User: What surface does this binder cover on its target, a family 28 glycosyl transferase from Nocardioides?

Target: MTAAQPPLVAVFLGTDHHRFDRLLAWVSSLQEEGLFRFHVQHGSTPLPPRLAGSPLLGPAAMADLLDHASAVVTHGGPGSIMDAREHGHLPVVVPRDPRHGEHVDDHQQRFVRFVARTGLVVAAYDESELASRLSLATLTGHGPKSAHHATPTLARFEVLVERLVHR

Starting binder: MSPAEKRARRRFVARAIAKAARIVIDQEIDRRKRAIVARGGDDPEDVADFLAFQREELGRHVAKKGRKLLKRYA

This is the structural model for those sequences.
Amino acid sequence: MTAAQPPLVAVFLGTDHHRFDRLLAWVSSLQEEGLFRFHVQHGSTPLPPRLAGSPLLGPAAMADLLDHASAVVTHGGPGSIMDAREHGHLPVVVPRDPRHGEHVDDHQQRFVRFVARTGLVVAAYDESELASRLSLATLTGHGPKSAHHATPTLARFEVLVERLVHR
Amino acid sequence: MSPAEKRARRRFVARAIAKAARIVIDQEIDRRKRAIVARGGDDPEDVADFLAFQREELGRHVAKKGRKLLKRYA
């Protein structure tokens, strides 16, 4: 296999005023290893010199990045998760952690554990997991849009229909 | 069953399916909203958008199942 350049990964830190330097340190390390190239929407977090990105992205730039990216990393923001999924990505989510000053409390940690159980995202809690998740995501590329596990709701739906048609 | 009776049965089952779909989708989206709100810390507007996305995705799965149920019961 001949690889001209590493796969492109989009990274969204959101617009929270707390810095998320820890994630950018992991991203920088992975880029230096030659595994991935990154484009970062970095908000209030200063962008390390070797990473490409901007503080914010307009809607057209966002859509273009998501269409060209092989994988997506987000903080635990529902908007970024929705965008990624609409463009066929199963986003890798790194929740902000108050133990590192990245948020006021641990709500993102709890939210991401919930969302990951539904299959809407995959979570990563350290650099090794991030690398593993991105390696898989970049190999499979864009997933089917609207990948969602709906089995419990479908079971309730079927029961209710049966009751309504057989009264 | 006459053709008219078959059409009437199909309409009856389709209406039951539509009613059931609204109920289970509303209940599940409300459940997800309560779970997210209870954890706190999210931008309310982003939460609303996330739930709308999930409602739309869930709706497609429910619709696919509904077409199968229509064939079964009509």

Model: Its two helices cover a mostly helical surface: a hydrophobic stretch from target Phe157 to Val165, and patches around Met82 and Phe114, bordered by charges. All structures and binding changes here are computed, not measured. Mutated residues below are the binder's, and the partners they touch are the target's.

User: What about Ile36 to Tyr, Arg39 to Glu and Phe50 to Ile? Ile36 and Arg39, in the first helix, touch Phe114, with Arg39 near Arg117. Phe50, in the second, touches Phe111, Val115 and Leu120.

Model: Predicted binding improves greatly, making this the best design so far. Tyr36 adds Thr118, Ile50 meets Phe114 and Val115, and binder Asp42 and Asp46 pair with Arg117 and Arg110. Removing a repelling positive charge may help.

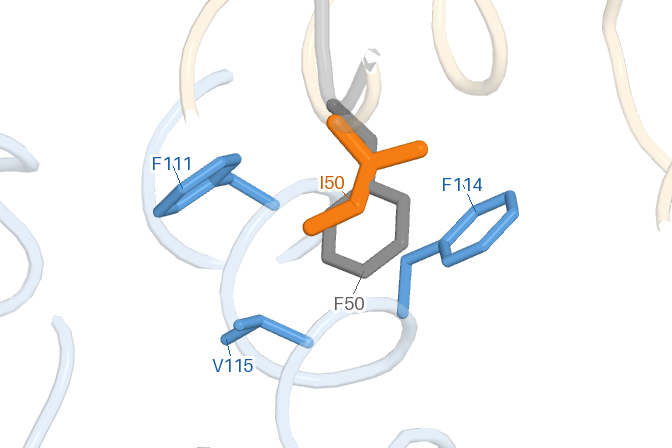
Phe50 to Ile near Phe111, Phe114 and Val115, with the old binder overlaid on the new pose (old side chain gray, new orange, target blue). In every panel, a dashed line is a polar contact in that particular model; the text follows the consensus of the predictions, so the two can differ.

User: From there, Glu39 to Arg, Ile50 to Tyr and Val62 to Ile? Glu39 grazes Arg117, Ile50 touches Phe114 and Val115, and Val62 touches Phe157.

Model: The calculation strongly disfavors this, so it is dropped. Tyr50 trades Val115 for Thr118, Ile62 adds Leu154, and Arg39 finds no lasting partner. Restoring positive charge near Arg117 is one suspect.

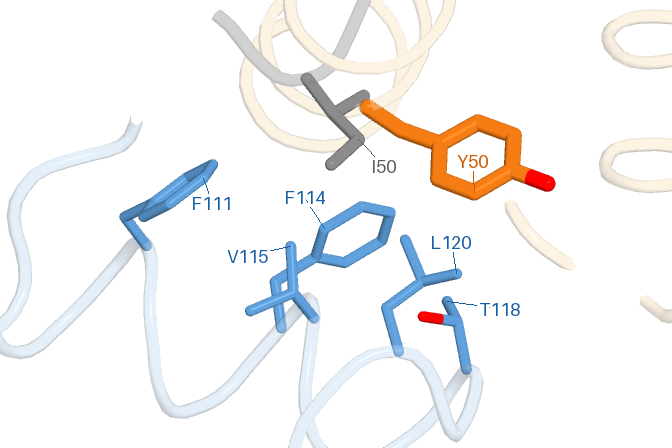
Ile50 to Tyr near Phe114, Val115 and Thr118.

User: Asp46 to Ile, Phe53 to Leu and Leu58 to Ser, along the second helix? Asp46 pairs with Arg110, Phe53 nestles among Pro78, Ile81, Met82, Phe111 and Leu120, and Leu58 touches Ala150 and Thr153.

Model: The modelled interaction gets much weaker. Ile46 cannot form the salt bridge, Leu53 keeps only Pro78 and Met82, and Ser58 disengages. Any of these losses could matter.

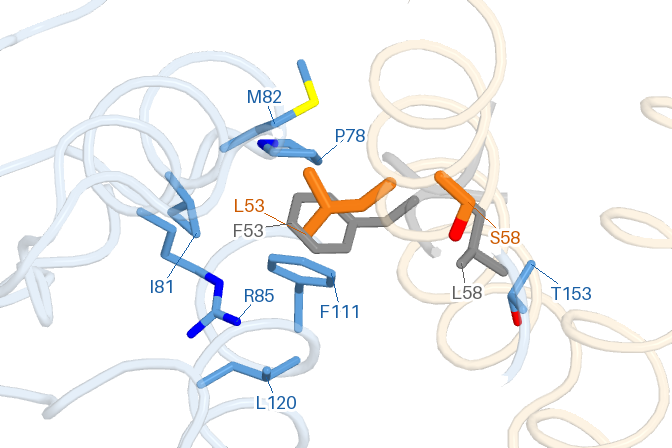
Phe53 to Leu and Leu58 to Ser near Pro78, Met82 and Thr153.

User: Ala16 to Pro, Glu28 to Val and Phe53 to Tyr? Ala16 touches Leu164, Glu28 pairs with Arg156, and Phe53 occupies its hydrophobic pocket.

Model: This is far inferior by the score. Tyr53 shifts to Arg85 and Glu86, perhaps to satisfy its hydroxyl. Val28 loses the salt bridge, and Pro16 probably strains the helix.

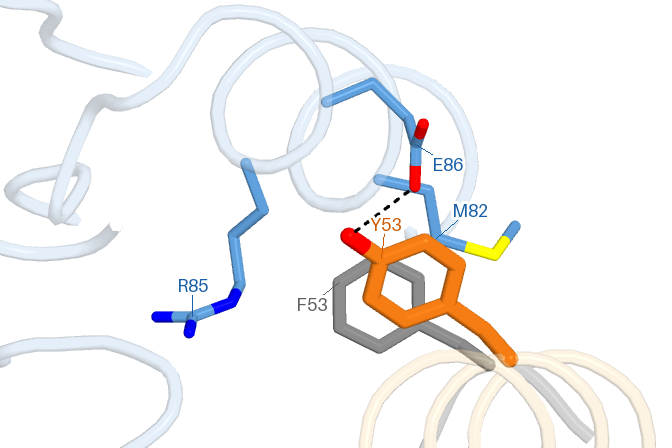
Phe53 to Tyr near Met82, Arg85 and Glu86, with the old binder overlaid.

User: Phe12 to Asp, Asp42 to Glu and Phe53 to Leu? Phe12 touches Val165, loop residue Asp42 pairs with Arg117, and Phe53 reaches across to Phe111.

Model: Predicted binding is sharply reduced. Glu42 keeps its salt bridge, but Asp12 leaves Val165 and Leu53 again underfills the pocket, suggesting that lost hydrophobic contact is the cost.

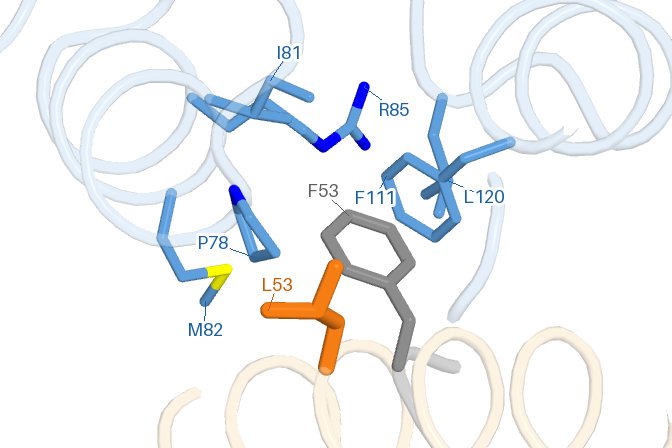
Phe53 to Leu near Pro78, Met82 and Phe111.

User: Asp46 to Asn, Val47 to Thr and Tyr73 to Arg? Asp46 pairs with Arg110, Val47 touches Phe114, and Tyr73 covers Val161, Glu162, Val165 and His166.

Model: The modelled interaction gets weaker. Neutral Asn46 loses the salt bridge and polar Thr47 leaves Phe114. Arg73 pairs with Glu162, apparently too little compensation.

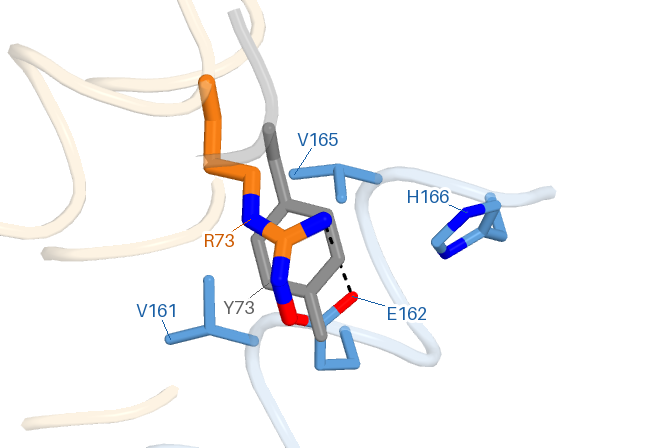
Tyr73 to Arg near Val161, Glu162 and Val165.

User: Ala20 to Leu, Glu56 to Trp and Arg60 to His? Ala20 sits against Phe157, Leu160 and Val161. The others touch Met82, and Arg60 also pairs with Asp83 and Glu86.

Model: This variant is heavily disfavored by the calculation. Trp56 adds Pro78 and Gly79, but His60 loses the salt bridges. Leu20 reaches Leu164 while binder Lys19 and Ile23 lose contact, as though its bulk props the helix away.

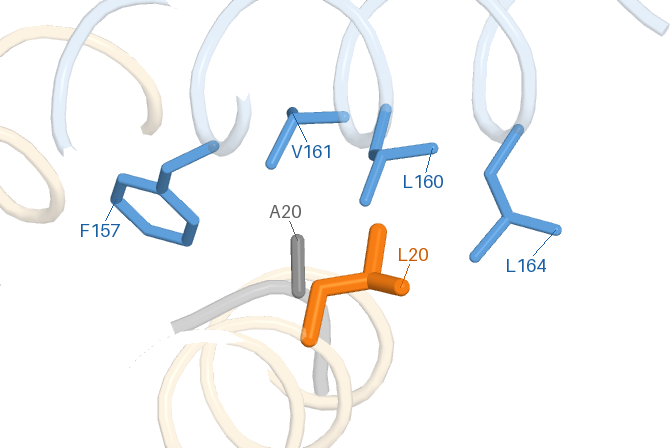
Ala20 to Leu near Phe157, Leu160 and Leu164.

User: Ile17 to Phe, Arg60 to Phe and Val62 to Tyr? Ile17 and Val62 touch Phe157, and Arg60 pairs with Asp83 and Glu86.

Model: Predicted binding falls steeply. Tyr62 hydrogen-bonds to Thr153, but Phe17 loses Phe157 and Phe60 keeps only Met82. That acidic edge probably prefers a positive partner.

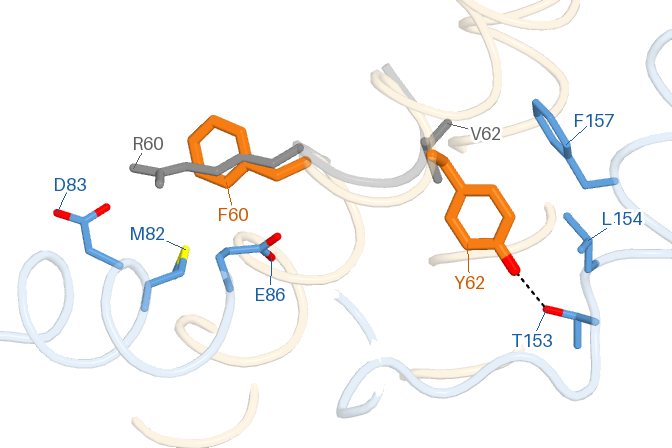
Val62 to Tyr and Arg60 to Phe near Thr153, Phe157, Asp83 and Glu86.

User: Glu28 to Phe, Arg32 to Val and Asp43 to Glu? Glu28 pairs with Arg156, Arg32 brushes His149, and loop residue Asp43 pairs with Arg110.

Model: By the score, it is much inferior. Phe28 only skims Thr153 and the other two disengage. Glu43 keeps its charge yet loses Arg110, so length may matter too.

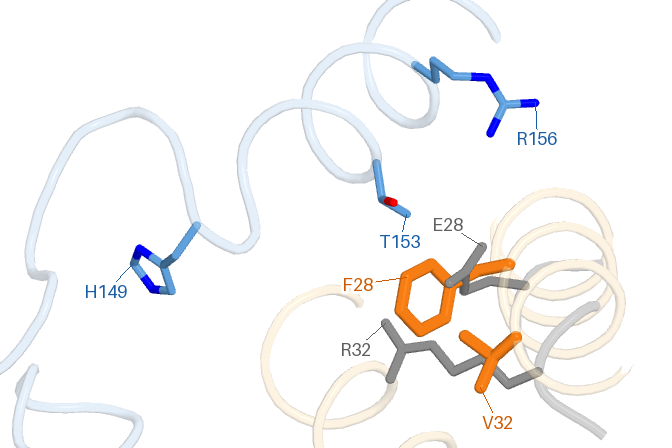
Glu28 to Phe and Arg32 to Val near His149, Thr153 and Arg156.

User: Phe12 to Ile, Val24 to Pro and Glu28 to Leu? Phe12 touches Val165, Val24 lies against Thr153, Arg156 and Phe157, and Glu28 pairs with Arg156.

Model: The modelled interaction weakens greatly. Ile12 misses Val165, Leu28 gives up the salt bridge, and Pro24 shifts toward Leu160. Lacking a backbone NH, proline likely distorts this helix.

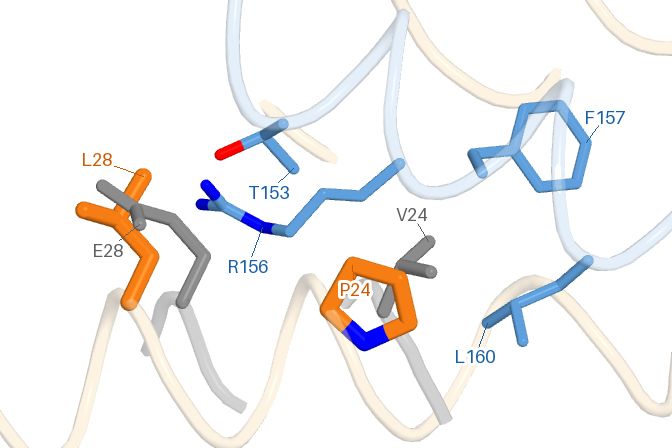
Val24 to Pro and Glu28 to Leu near Arg156, Phe157 and Leu160.

User: Ala20 to Met, Asp46 to Tyr and Phe53 to Arg? Ala20 faces Leu160, Asp46 pairs with Arg110, and Phe53 fills its pocket.

Model: The calculation strongly disfavors them. Arg53 turns toward Asp83 and Glu86, Tyr46 moves to Pro78 and Phe111, and Met20 seems to crowd its neighbors as leucine does. New salt bridges apparently cannot offset the disruption.

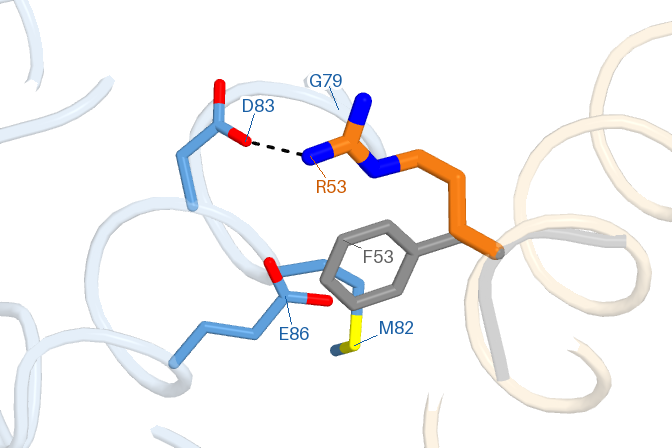
Phe53 to Arg near Met82, Asp83 and Glu86, with the old binder overlaid.

User: Gln27 to Glu, Glu56 to Tyr and Leu58 to Pro? Gln27 grazes Arg156, Glu56 touches Met82, and Leu58 touches Ala150 and Thr153.

Model: Predicted binding is greatly reduced. Glu27 merely takes over Arg156 from binder Glu28, and Tyr56 adds Pro78 and Gly79. Pro58 loses contact and may kink the second helix.

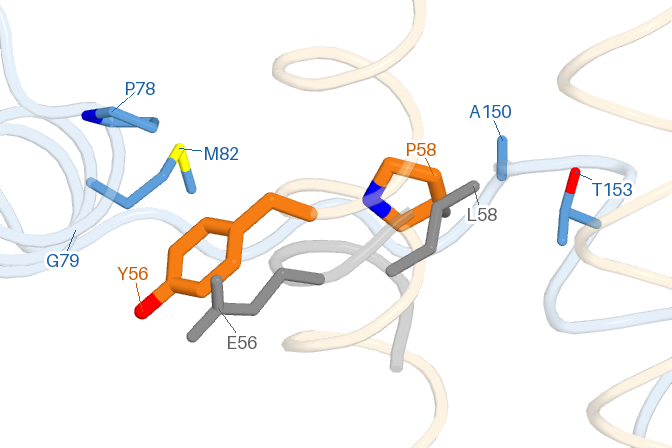
Glu56 to Tyr and Leu58 to Pro near Pro78, Met82 and Thr153.

User: Ala16 to Asp, Ala20 to Glu and Glu57 to Arg? The alanines face Leu164 and Leu160, respectively, and Glu57 pairs with Arg85.

Model: The result is far inferior by the score. Arg57 switches to Asp83, while both new acids lie against hydrophobic residues, where shedding water is probably costly.

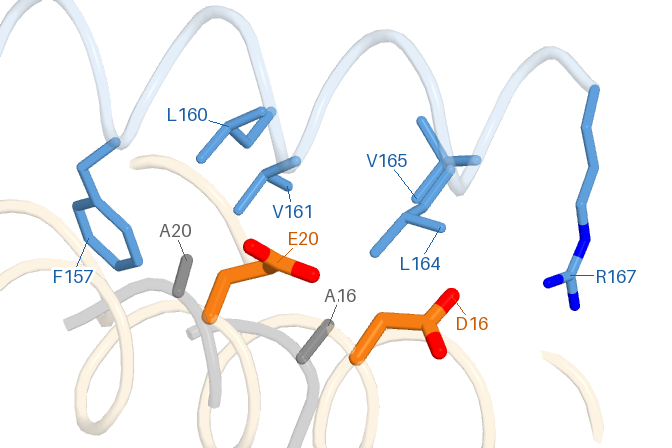
Ala20 to Glu and Ala16 to Asp near Phe157, Leu160 and Leu164.

User: Glu57 to Ser, Gly66 to Ile and Tyr73 to Arg? Glu57 pairs with Arg85, Gly66 skims Phe157, and Tyr73 spans Val161 to His166.

Model: The modelled interaction becomes far weaker. Ser57 loses Arg85 and Arg73 keeps only Val165. Ile66 meets Phe157, possibly displacing binder Ile17, which loses that contact.

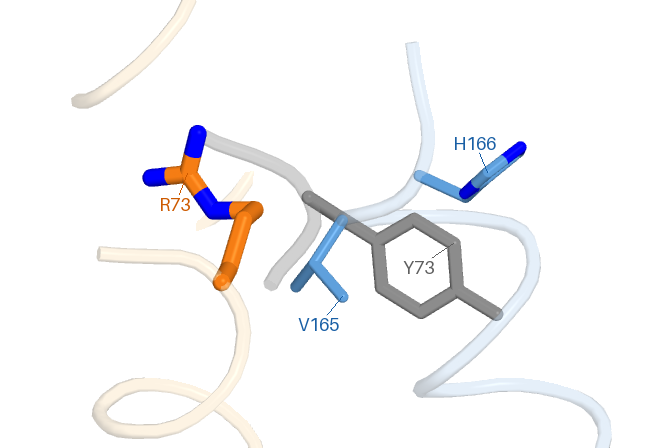
Tyr73 to Arg near Val165 and His166, with the old binder overlaid.

User: Tyr36 to Ile, Asp49 to Ser and Ile50 to Phe? Tyr36 touches Phe114 and Thr118, Asp49 hydrogen-bonds to His107, and Ile50 touches Phe114 and Val115.

Model: The calculation favors this variant, which becomes the best design so far. Ile36 and Ser49 make only glancing contact, but Phe50 spreads over Phe114, Val115, Thr118 and Leu120. Fuller coverage of that patch may explain the gain.

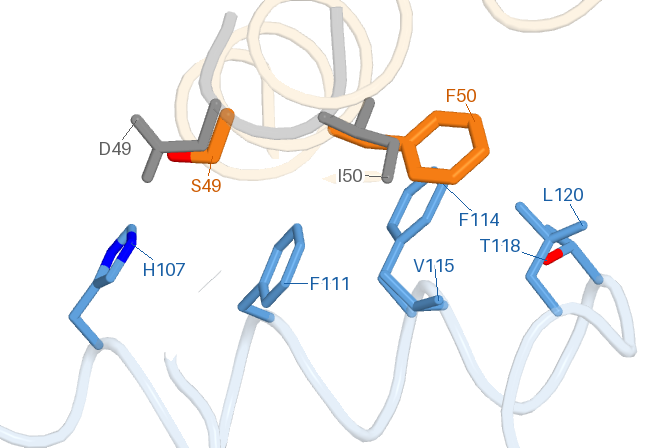
Ile50 to Phe and Asp49 to Ser near His107, Phe114 and Leu120.

User: On that design, Asp43 to Gln, Asp46 to Trp and Arg72 to His? Both aspartates pair with Arg110, and Arg72 with Glu158.

Model: Predicted binding drops sharply. Trp46 finds Pro78, His107 and Phe111, but these salt bridges vanish, as does binder Asp42's with Arg117. Lost charge pairing is the likely cause.

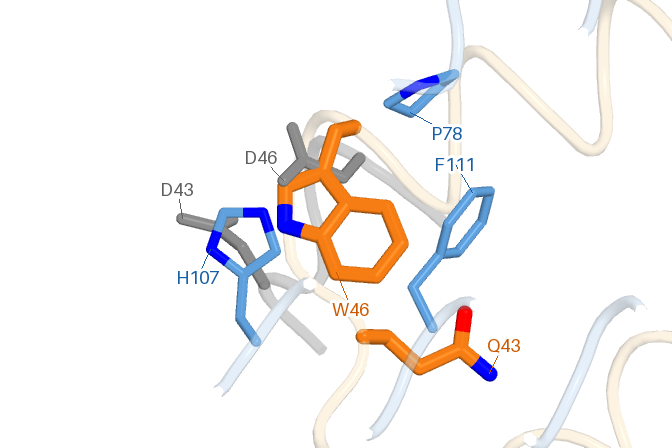
Asp46 to Trp and Asp43 to Gln near Pro78, His107 and Phe111.

User: Ala16 to Ile, Phe53 to Leu and Glu57 to Gln? Ala16 touches Leu164, Phe53 touches Pro78, Ile81, Met82 and Phe111, and Glu57 pairs with Arg85.

Model: These are strongly disfavored by the calculation. Leu53 retains only Pro78 and Gln57 loses Arg85. Ile16 reaches Val165 but seems to displace binder Phe12 and Val13.

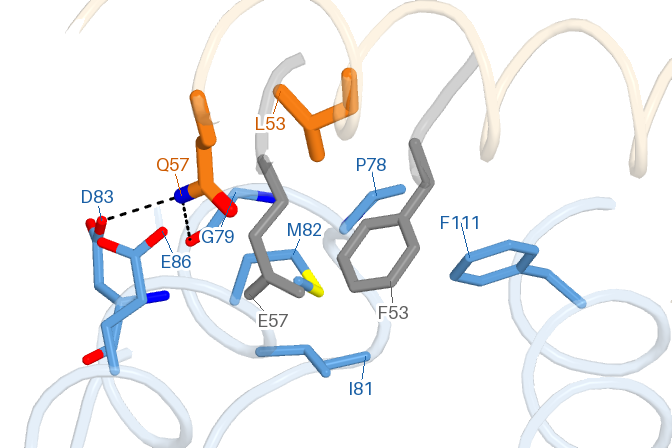
Phe53 to Leu and Glu57 to Gln near Pro78, Met82 and Phe111.

User: Arg9 to Glu, Ala16 to Ile and Ala20 to Asp? Arg9 brushes Val165, Ala16 touches Leu164, and Ala20 faces Phe157, Leu160 and Val161.

Model: Predicted binding is reduced. Glu9 disengages, Ile16 adds Val161 and Val165, and Asp20 hydrogen-bonds to Val161's backbone. Binder Phe12 and Ile23 lose contact, again suggesting crowding.

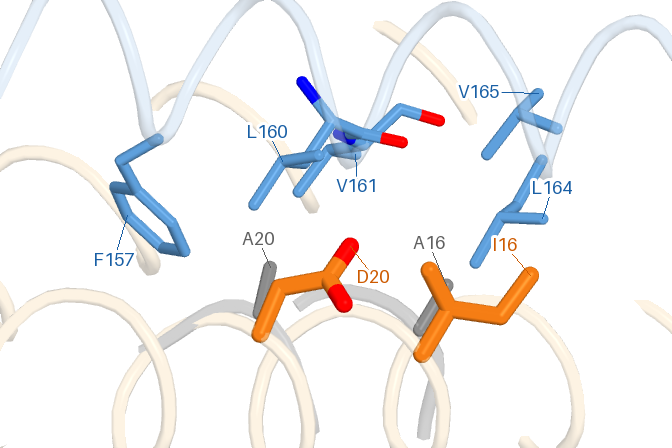
Ala20 to Asp and Ala16 to Ile near Leu160, Val161 and Leu164.

User: Which design is best overall?

Model: The variant that introduces Ser49: MSPAEKRARRRFVARAIAKAARIVIDQEIDRRKRAIVAEGGDDPEDVASFLAFQREELGRHVAKKGRKLLKRYA

Its predicted binding is far better than the start's. Positions 36 and 50 have reverted, so the net gain comes from Arg39 to Glu and Asp49 to Ser, neither tested alone.

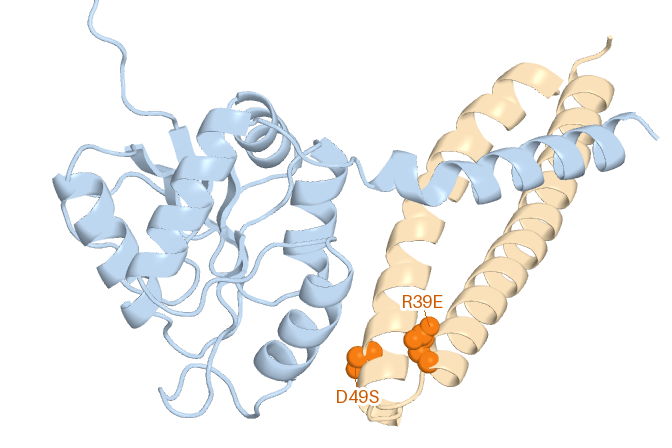
The final complex, target pale blue and binder pale orange, with side chains differing from the start as orange spheres.

User: What does this target want from a binder?

Model: Mutations come in groups, so individual preferences are inferred. The predictions favor phenylalanines at binder positions 50 and 53 for the Phe114 and Met82 patches. Along the target's Phe157 helix, they favor small residues at 16 and 20, aromatics at 12 and 73, and aliphatic side chains at 17, 24, 58 and 62.

Around these, they favor acids at binder positions 28, 39, 42, 43, 46 and 57, near target arginines, and arginines at 60 and 72, facing target acids. They disfavor prolines within the helices, bulk or charge at 16 and 20, smaller or polar replacements at 53, and trading salt bridges for extra hydrophobic contact.